# Redesigning an antibody against the archaeal protein IH630_05350

The target was the UPF0235 protein IH630_05350, from Archaea.

Target sequence: MPRARDGYTQPTTGGCLIWIDASPGASKTETTGVNQWRKALQIKIAAQPKEGEANEELVRFISEALSIPRKGIEIVSGHRSSSKVIMVPMTEERVLRIFGE

Starting antibody Fv, with heavy (HC) and light (LC) chains each numbered sequentially: VH: EVQLQESGPSLVKPSQTLSLTCSVTGDSVTSSWWSWIRKFPGNKLEYMGYIGYDGSTYYHPSLKSRISITRDTSKNQYYLQLNSVTTEDTATYYCASGTGSVWGAGTTVTVSS VL: DIVLTQSPATLSVTPGDSVSLSCRASQSISILVHWYQQKSHESPRLLIKYLMFLNSGIPSRFSGSGSGTDFTLSINSVETEDFGMYFCQQQYQDPQTFGGGTKLEIK

In silico complex, binder last:
Amino acid sequence: MPRARDGYTQPTTGGCLIWIDASPGASKTETTGVNQWRKALQIKIAAQPKEGEANEELVRFISEALSIPRKGIEIVSGHRSSSKVIMVPMTEERVLRIFGE
Amino acid sequence: EVQLQESGPSLVKPSQTLSLTCSVTGDSVTSSWWSWIRKFPGNKLEYMGYIGYDGSTYYHPSLKSRISITRDTSKNQYYLQLNSVTTEDTATYYCASGTGSVWGAGTTVTVSS
Amino acid sequence: DIVLTQSPATLSVTPGDSVSLSCRASQSISILVHWYQQKSHESPRLLIKYLMFLNSGIPSRFSGSGSGTDFTLSINSVETEDFGMYFCQQQYQDPQTFGGGTKLEIK
């Protein structure tokens, strides 16, 4: 599988898949590193763990960080889970530049 | 709810230009990737190309000399132009979201003299 | 171009049977395979995205599996509304390509 060395992304023809380990209930939304065991980008979410609220905040955060429209971001899997897969219309190179390897 | 609708001619003569419009509702044409896909008689699907949220395009190499995909953000539409058509371009043409989650109803185009 | 070869071309089954449809890629495409259903006079309908993720509104009797070059769409207990064409698609590299399809028909 072609991935960045730290392994939380997969490029596609239309963008990039990102594996995320999300932790709702934080005071501030921020990345906290790469989970090497789960091969996922760790993100604390400043929203309640209620379905919809945490997902909306995650999408807002990614949209702002990558400078892409919110509606261009798809939660592919994990709508009700801390383990999520999203698709963004952005190159893997730029995703890794912004969120780290 | 995102909806896509194709419009354009159902009959085009050989050597002419096929022009199709996809109207997008429920989403902005600038928020995602948008595709043109066609289905030939015999159930063969061909991915013709796409236009990205930033206006960049990709075209299938076999079509590159005669295809154009464009958009009009004020009308929330994107377009297919296929020049110099032949009877081999007879197909049902679909617009679709780049992820394939939403498709138009399709429009059948016959290329015939 | 990445060639997707679907087999069998036609699969005749009785409602209630469980079936598997094969898609083989000419090179590794990671998890970047999607599955569509297309019934007569309808647009394609996305069933499974990125190997195994069920699209919204799709019944759980559909599932995807496989790896690298060999992919399977499984239908557990086929229902009468499931008859039609099934296509795999890759989005690993341009040009994006589709398989030739499998026709699922009533025996």

Nothing was measured in a lab: every structure and every outcome here was computed.

Candidate 1. The HC S32→T variant was set against the starting design, the first parent, and its predicted binding was indistinguishable. Neither side chain held steady contact with the target. A hydrogen bond from HC Y50 to the backbone of target T13 disappeared at no apparent cost.

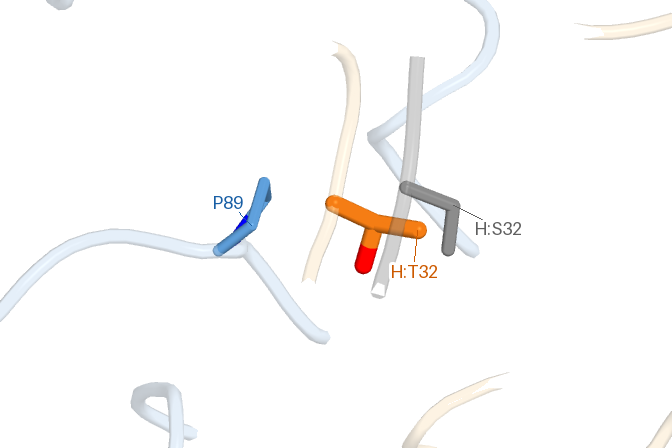
HC S32→T and target P89, with the old side chain gray, the new one orange and target residues blue. Each close-up shows one of several predicted models, with close polar atoms joined by dashes; the text counts only contacts that most of the models share.

Candidate 2. After HC G26→D, HC Y53→D and LC D94→E, predicted binding fell sharply. HC Y53 had rested on target I68, P69 and P89, a nonpolar patch that the short, charged aspartate no longer engaged. HC S31 also lost hold of target K71 and G72. HC D26 only grazed K71, and LC E94 stayed against target T13. Losing the ring was a plausible cause, though untested alone.

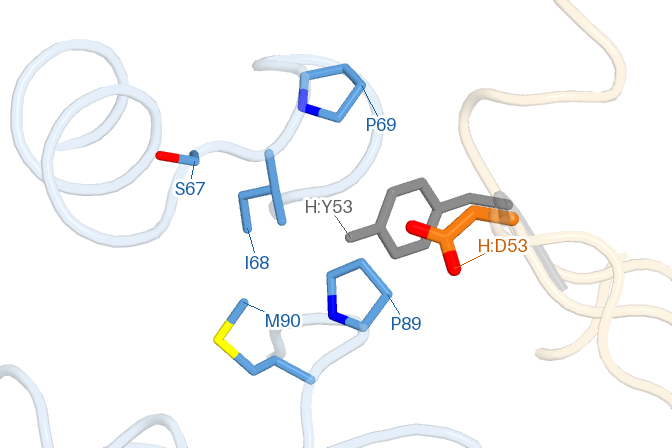
HC Y53→D beside target I68, P69 and P89.

Candidate 3. Modelled binding under HC S31→G, LC Q91→I and LC Q93→K improved, making this the new parent. HC G31 gave up packing on target K71 but kept the backbone hydrogen bond to G72. LC I91 kept its backbone bonding to target T13 and extended it to T12, while LC 93 still just brushed T13. No substitution could be credited individually.

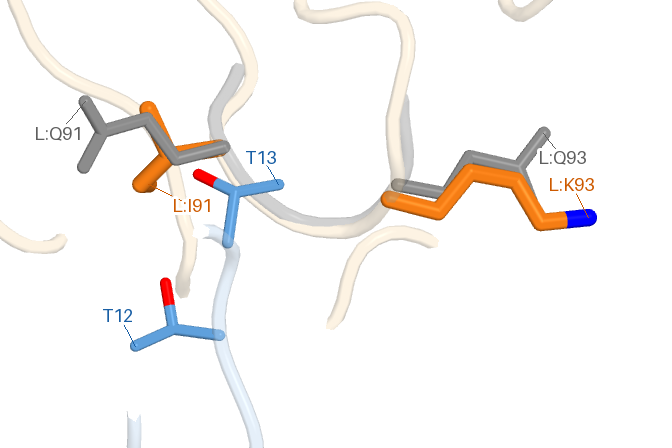
LC Q91→I and Q93→K near target T12 and T13.

Candidate 4. Compared with the parent, the variant carrying LC I31→T, L32→T and F53→W was predicted to bind far more weakly. LC T31 traded packing on target P2 and W19 for a hydrogen bond to Q10, and LC T32 barely reached Q10 and T12, where leucine had packed. LC W53 kept target V76 and S77 and exchanged P2 for V85. The smaller, more polar threonines may have left too much surface uncovered.

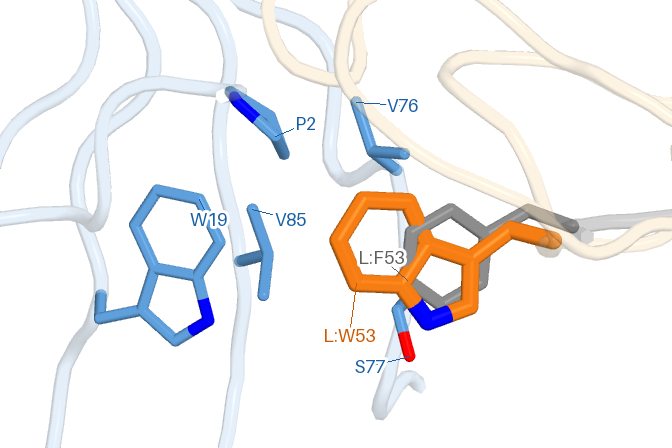
LC F53→W among target P2, V76, S77 and V85.

Candidate 5. Following LC L32→R, K49→D and I91→N, expected binding dropped steeply. The complex could not be modelled with confidence, so the new contacts were unknown. In the parent, LC L32 packed on target Q10 and T12, LC I91 bonded to T12 and T13, and LC K49 formed a salt bridge with E74. Aspartate facing that glutamate might have turned attraction into repulsion.

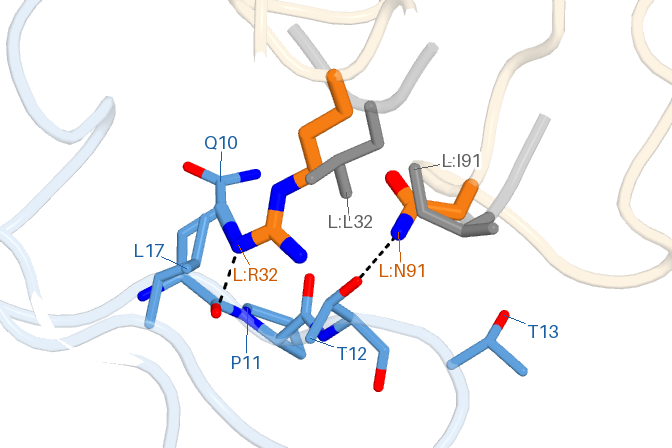
LC L32→R and I91→N with target Q10, T12 and T13.

Candidate 6. Predicted binding under LC F53→T was impaired. Phenylalanine had spanned target P2, V76 and S77, whereas threonine reached only V76. As the sole substitution, it suggested that this stretch of target strand suited a broad, flat side chain.

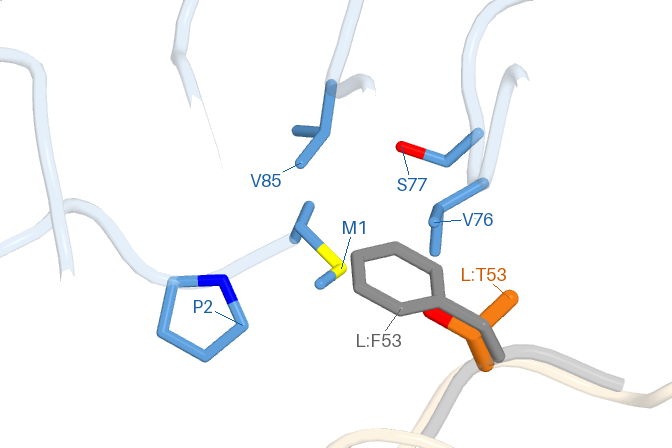
LC F53→T facing target P2, V76 and S77.

Candidate 7. Set against the parent, LC Q96→P gave superior predicted binding and was carried forward. Proline lost glutamine's hydrogen bond to target T13 but still packed there. HC W33, Y50 and T99 gained packing on target T13, G14 and E74 respectively, while the LC let go of target P2. The rigid proline may have helped the HC settle against the target.

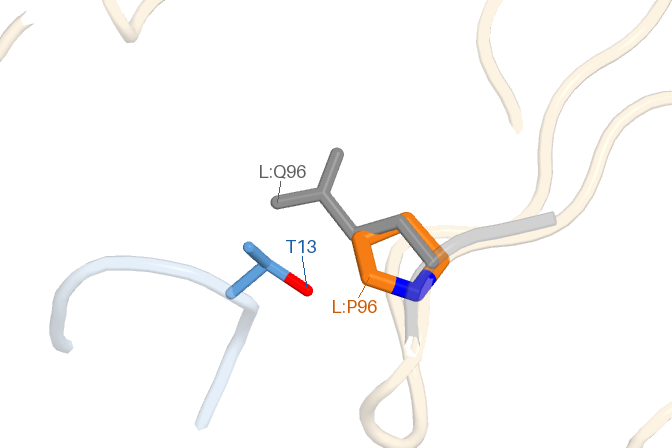
LC Q96→P next to target T13.

Candidate 8. After LC Y50→H, F53→I and I91→V, computed binding was reduced. LC Y50 had covered target T12, L17 and V76, but histidine kept only V76, and LC I53 lost target S77. LC V91 retained most of isoleucine's contacts, while others slipped, including HC W33 on target M87. Shrinking both aromatic side chains probably contributed.

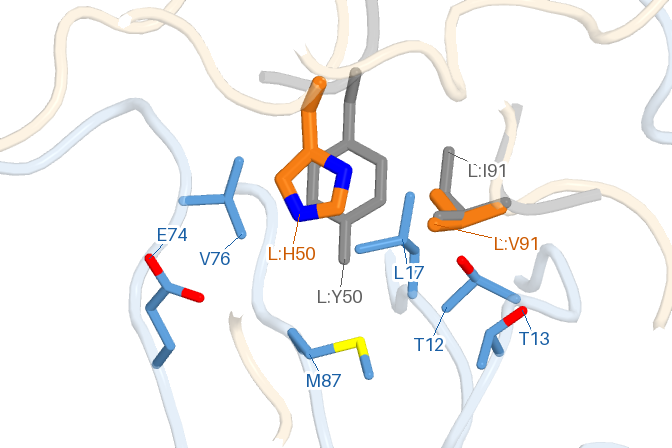
LC Y50→H and I91→V with target T12, T13, L17 and V76.

Candidate 9. Under HC S32→T, now on the current parent, predicted binding was preserved. Serine and threonine both merely skimmed target K71 and G72, so the extra methyl group seemed to have little to act on. The parent was kept.

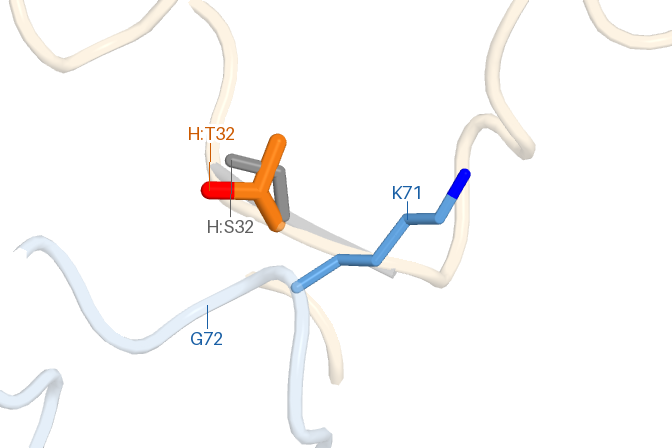
HC S32→T near target K71 and G72.

Candidate 10. The variant with LC I29→V, F53→Y and D94→F was predicted to bind less well than the parent. LC 29 had no steady contact either way, and LC Y53 packed on target V76 and S77 as phenylalanine had. LC F94 could not replace aspartate's hydrogen bond to target T13, and HC T99 came off target E74. The contacts did not single out a cause.

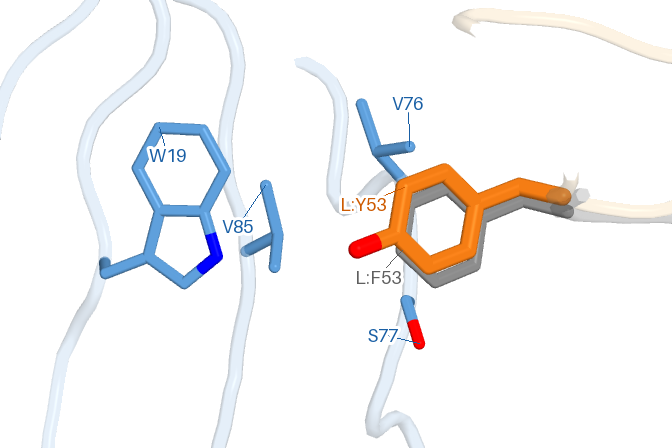
LC F53→Y beside target V76 and S77.

Candidate 11. With HC G31→E, LC Y50→F and LC I91→F, modelled binding declined heavily. HC E31 gained a salt bridge to target K71 but lost the backbone bond to G72. Lacking the hydroxyl, LC F50 held target L17 and V76 but not T12. LC F91 packed on T12 in place of bonding to it, perhaps being too bulky for that loop. The new charge pair evidently did not offset the losses.

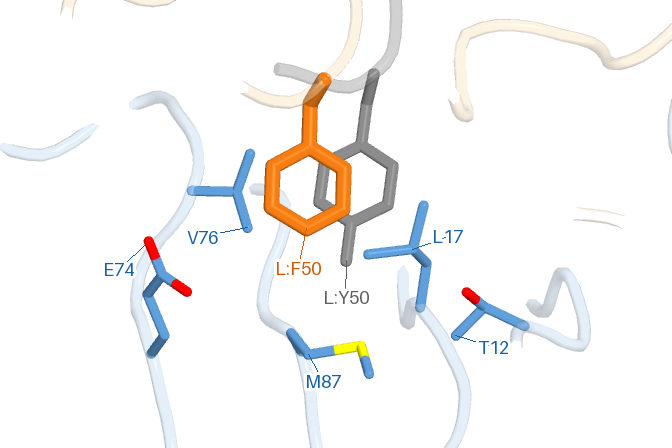
LC Y50→F with target T12, L17 and V76.

Candidate 12. Predicted binding under LC S30→V, Y50→F and P96→E was severely impaired. No reliable arrangement of the complex emerged, leaving any explanation uncertain. Valine could not make LC S30's side-chain hydrogen bond to target Q10, LC 50 again lacked its hydroxyl, and glutamate introduced a charge where proline had packed on target T13.

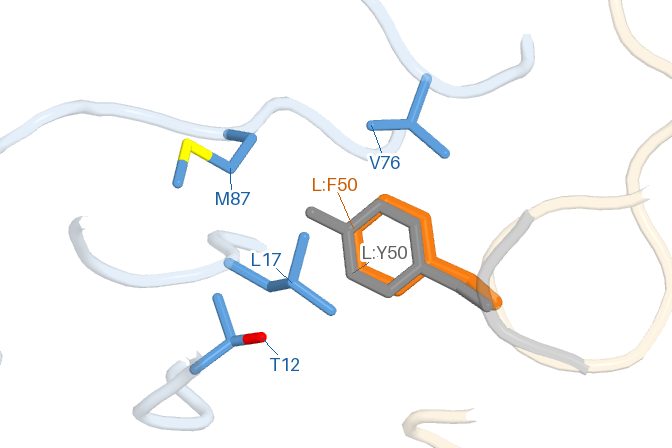
LC Y50→F, laid onto the parent's pose, near target T12, L17 and V76.

Candidate 13. The variant combining HC T30→A, HC G52→Q and LC I31→F surpassed the parent in predicted binding and replaced it. HC Q52 hydrogen-bonded to the backbone of target G14, which glycine had not engaged, and HC Y50 gained packing on T13. HC A30 shed only a glancing contact with target P69. LC F31 spread from target W19 onto P2, Q10 and L17, although LC S30 lost its bond to Q10.

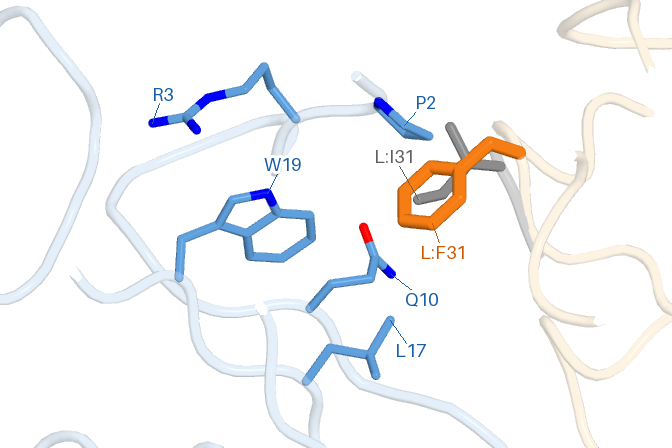
LC I31→F among target P2, Q10, L17 and W19.

Candidate 14. After HC Y53→W, LC F31→L and LC D94→E, expected binding was essentially unchanged, and the parent stayed. HC W53 preserved the packing on target I68, P69 and P89 and added a hydrogen bond to the P89 backbone. LC L31 held only target W19, and LC E94 lost target T13. Either each change was tolerated or their effects cancelled.

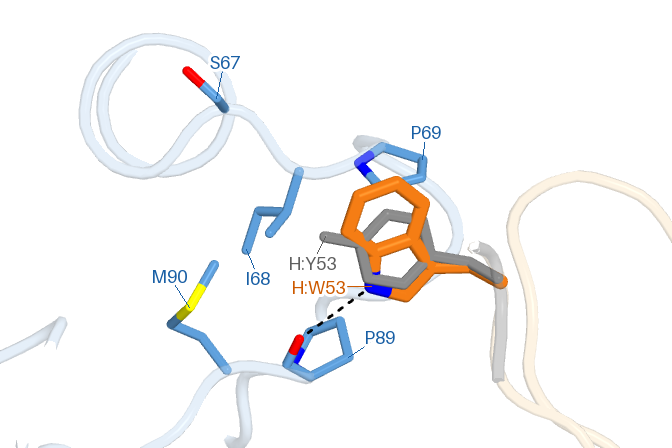
HC Y53→W against target I68, P69 and P89.

Candidate 15. Computed binding under LC F31→S, L32→T and Y50→K was greatly weakened. LC S31 lost all steady contact, and LC T32 only brushed target Q10 and L17. LC K50 kept target L17 and V76 and formed a salt bridge with E74, but left T12. Polar side chains seemed a poor exchange for nonpolar coverage here, even with a new charge pair.

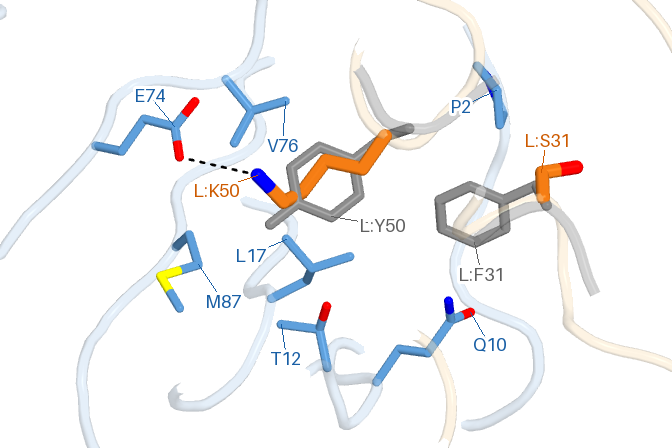
LC Y50→K and F31→S with target Q10, T12, L17, E74 and V76.

Candidate 16. Reverting with LC F31→I gave predicted binding indistinguishable from the parent's, which was retained. Isoleucine packed only on target W19, but LC S30 regained its bond to target Q10 and LC L32 its packing on T12. The ring's wider footprint thus appeared dispensable, suggesting that candidate 13 owed its gain to the HC substitutions, plausibly Q52.

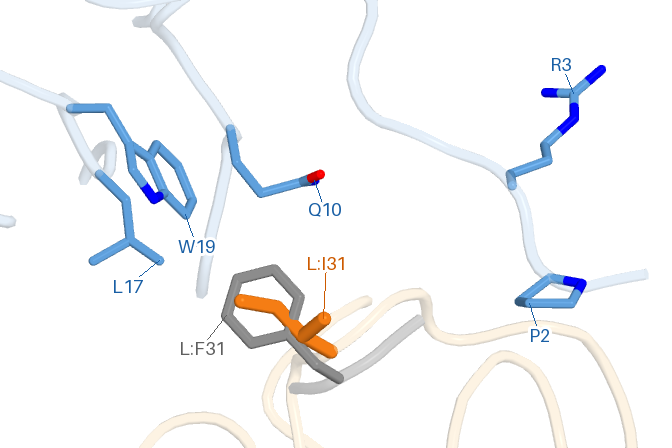
LC F31→I near target P2, Q10, L17 and W19.

Candidate 17. Following HC T99→N, modelled binding stayed about level, so the parent stood. Both small polar side chains made only marginal contact with target E74, which probably left little to gain or lose.

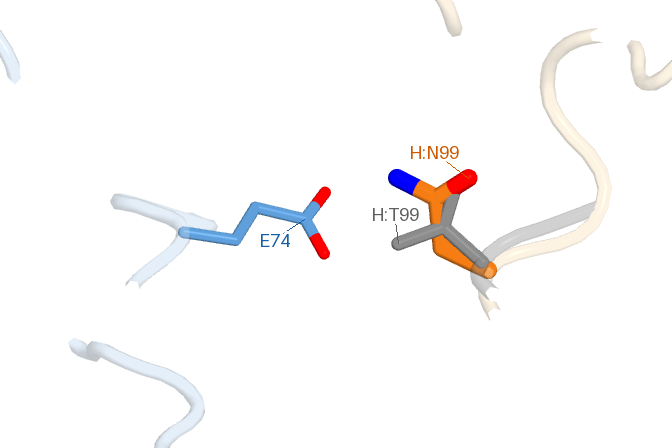
HC T99→N beside target E74.

Candidate 18. Predicted binding under HC Q52→Y, LC F53→Y and LC I91→Q was markedly impaired. HC Y52 kept the bond to target G14 and packed there too, but HC W33 and Y50 came off target T13. LC Q91 lost the backbone bond to target T12, LC Y50 also left T12, and LC Y53 missed target P2. Together the substitutions seemed to loosen the grip on the T12–G14 loop.

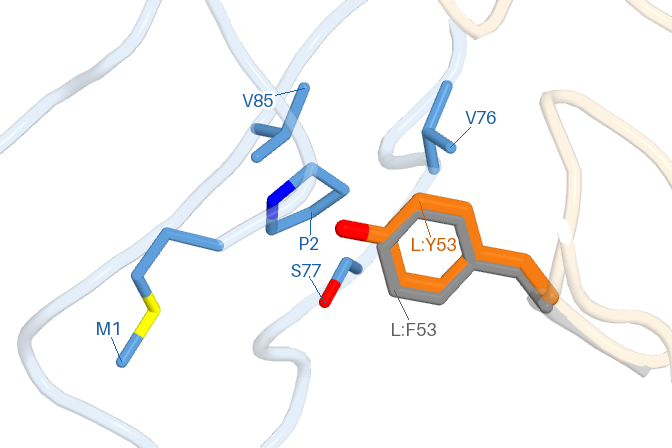
LC F53→Y with target P2, V76 and S77.

The best design overall was candidate 13, with a confidently modelled interface and far better predicted binding than the start. It carried HC T30→A, S31→G and G52→Q, plus LC I31→F, Q91→I, Q93→K and Q96→P.

Final sequence: VH: EVQLQESGPSLVKPSQTLSLTCSVTGDSVAGSWWSWIRKFPGNKLEYMGYIQYDGSTYYHPSLKSRISITRDTSKNQYYLQLNSVTTEDTATYYCASGTGSVWGAGTTVTVSS VL: DIVLTQSPATLSVTPGDSVSLSCRASQSISFLVHWYQQKSHESPRLLIKYLMFLNSGIPSRFSGSGSGTDFTLSINSVETEDFGMYFCQQIYKDPPTFGGGTKLEIK

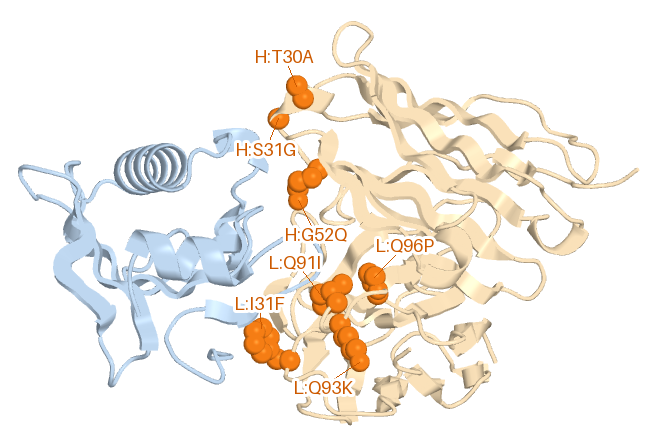
The final complex, with the target pale blue, the binder pale orange and side chains that differ from the start as orange spheres.

The predictions favored a binder that gripped the target's T12–G14 loop with both chains. LC I91 and HC Q52 supplied hydrogen bonds involving the backbone, LC D94 bonded to T13, and HC W33, HC Y50 and LC P96 packed around it. Proline at LC 96 was the only substitution to improve predicted binding on its own.

Around that loop, they favored aromatic and nonpolar side chains: tyrosine at LC 50 over target T12, L17 and V76, phenylalanine at LC 53 over V76 and S77, and tyrosine or tryptophan at HC 53 over I68, P69 and P89. Phenylalanine, isoleucine or leucine served at LC 31 against target W19, with LC L32 on Q10. The best design also held salt bridges from LC K49 to target E74 and HC D27 to K71, and a backbone bond from HC G31 to G72.

The predictions argued against small or charged replacements at those packing positions, and against giving up existing contacts for a new salt bridge. Every candidate that altered LC L32, Y50 or F53 fared worse, though only LC F53→T was tested alone. Conservative changes at HC 32 and 99 made little predicted difference.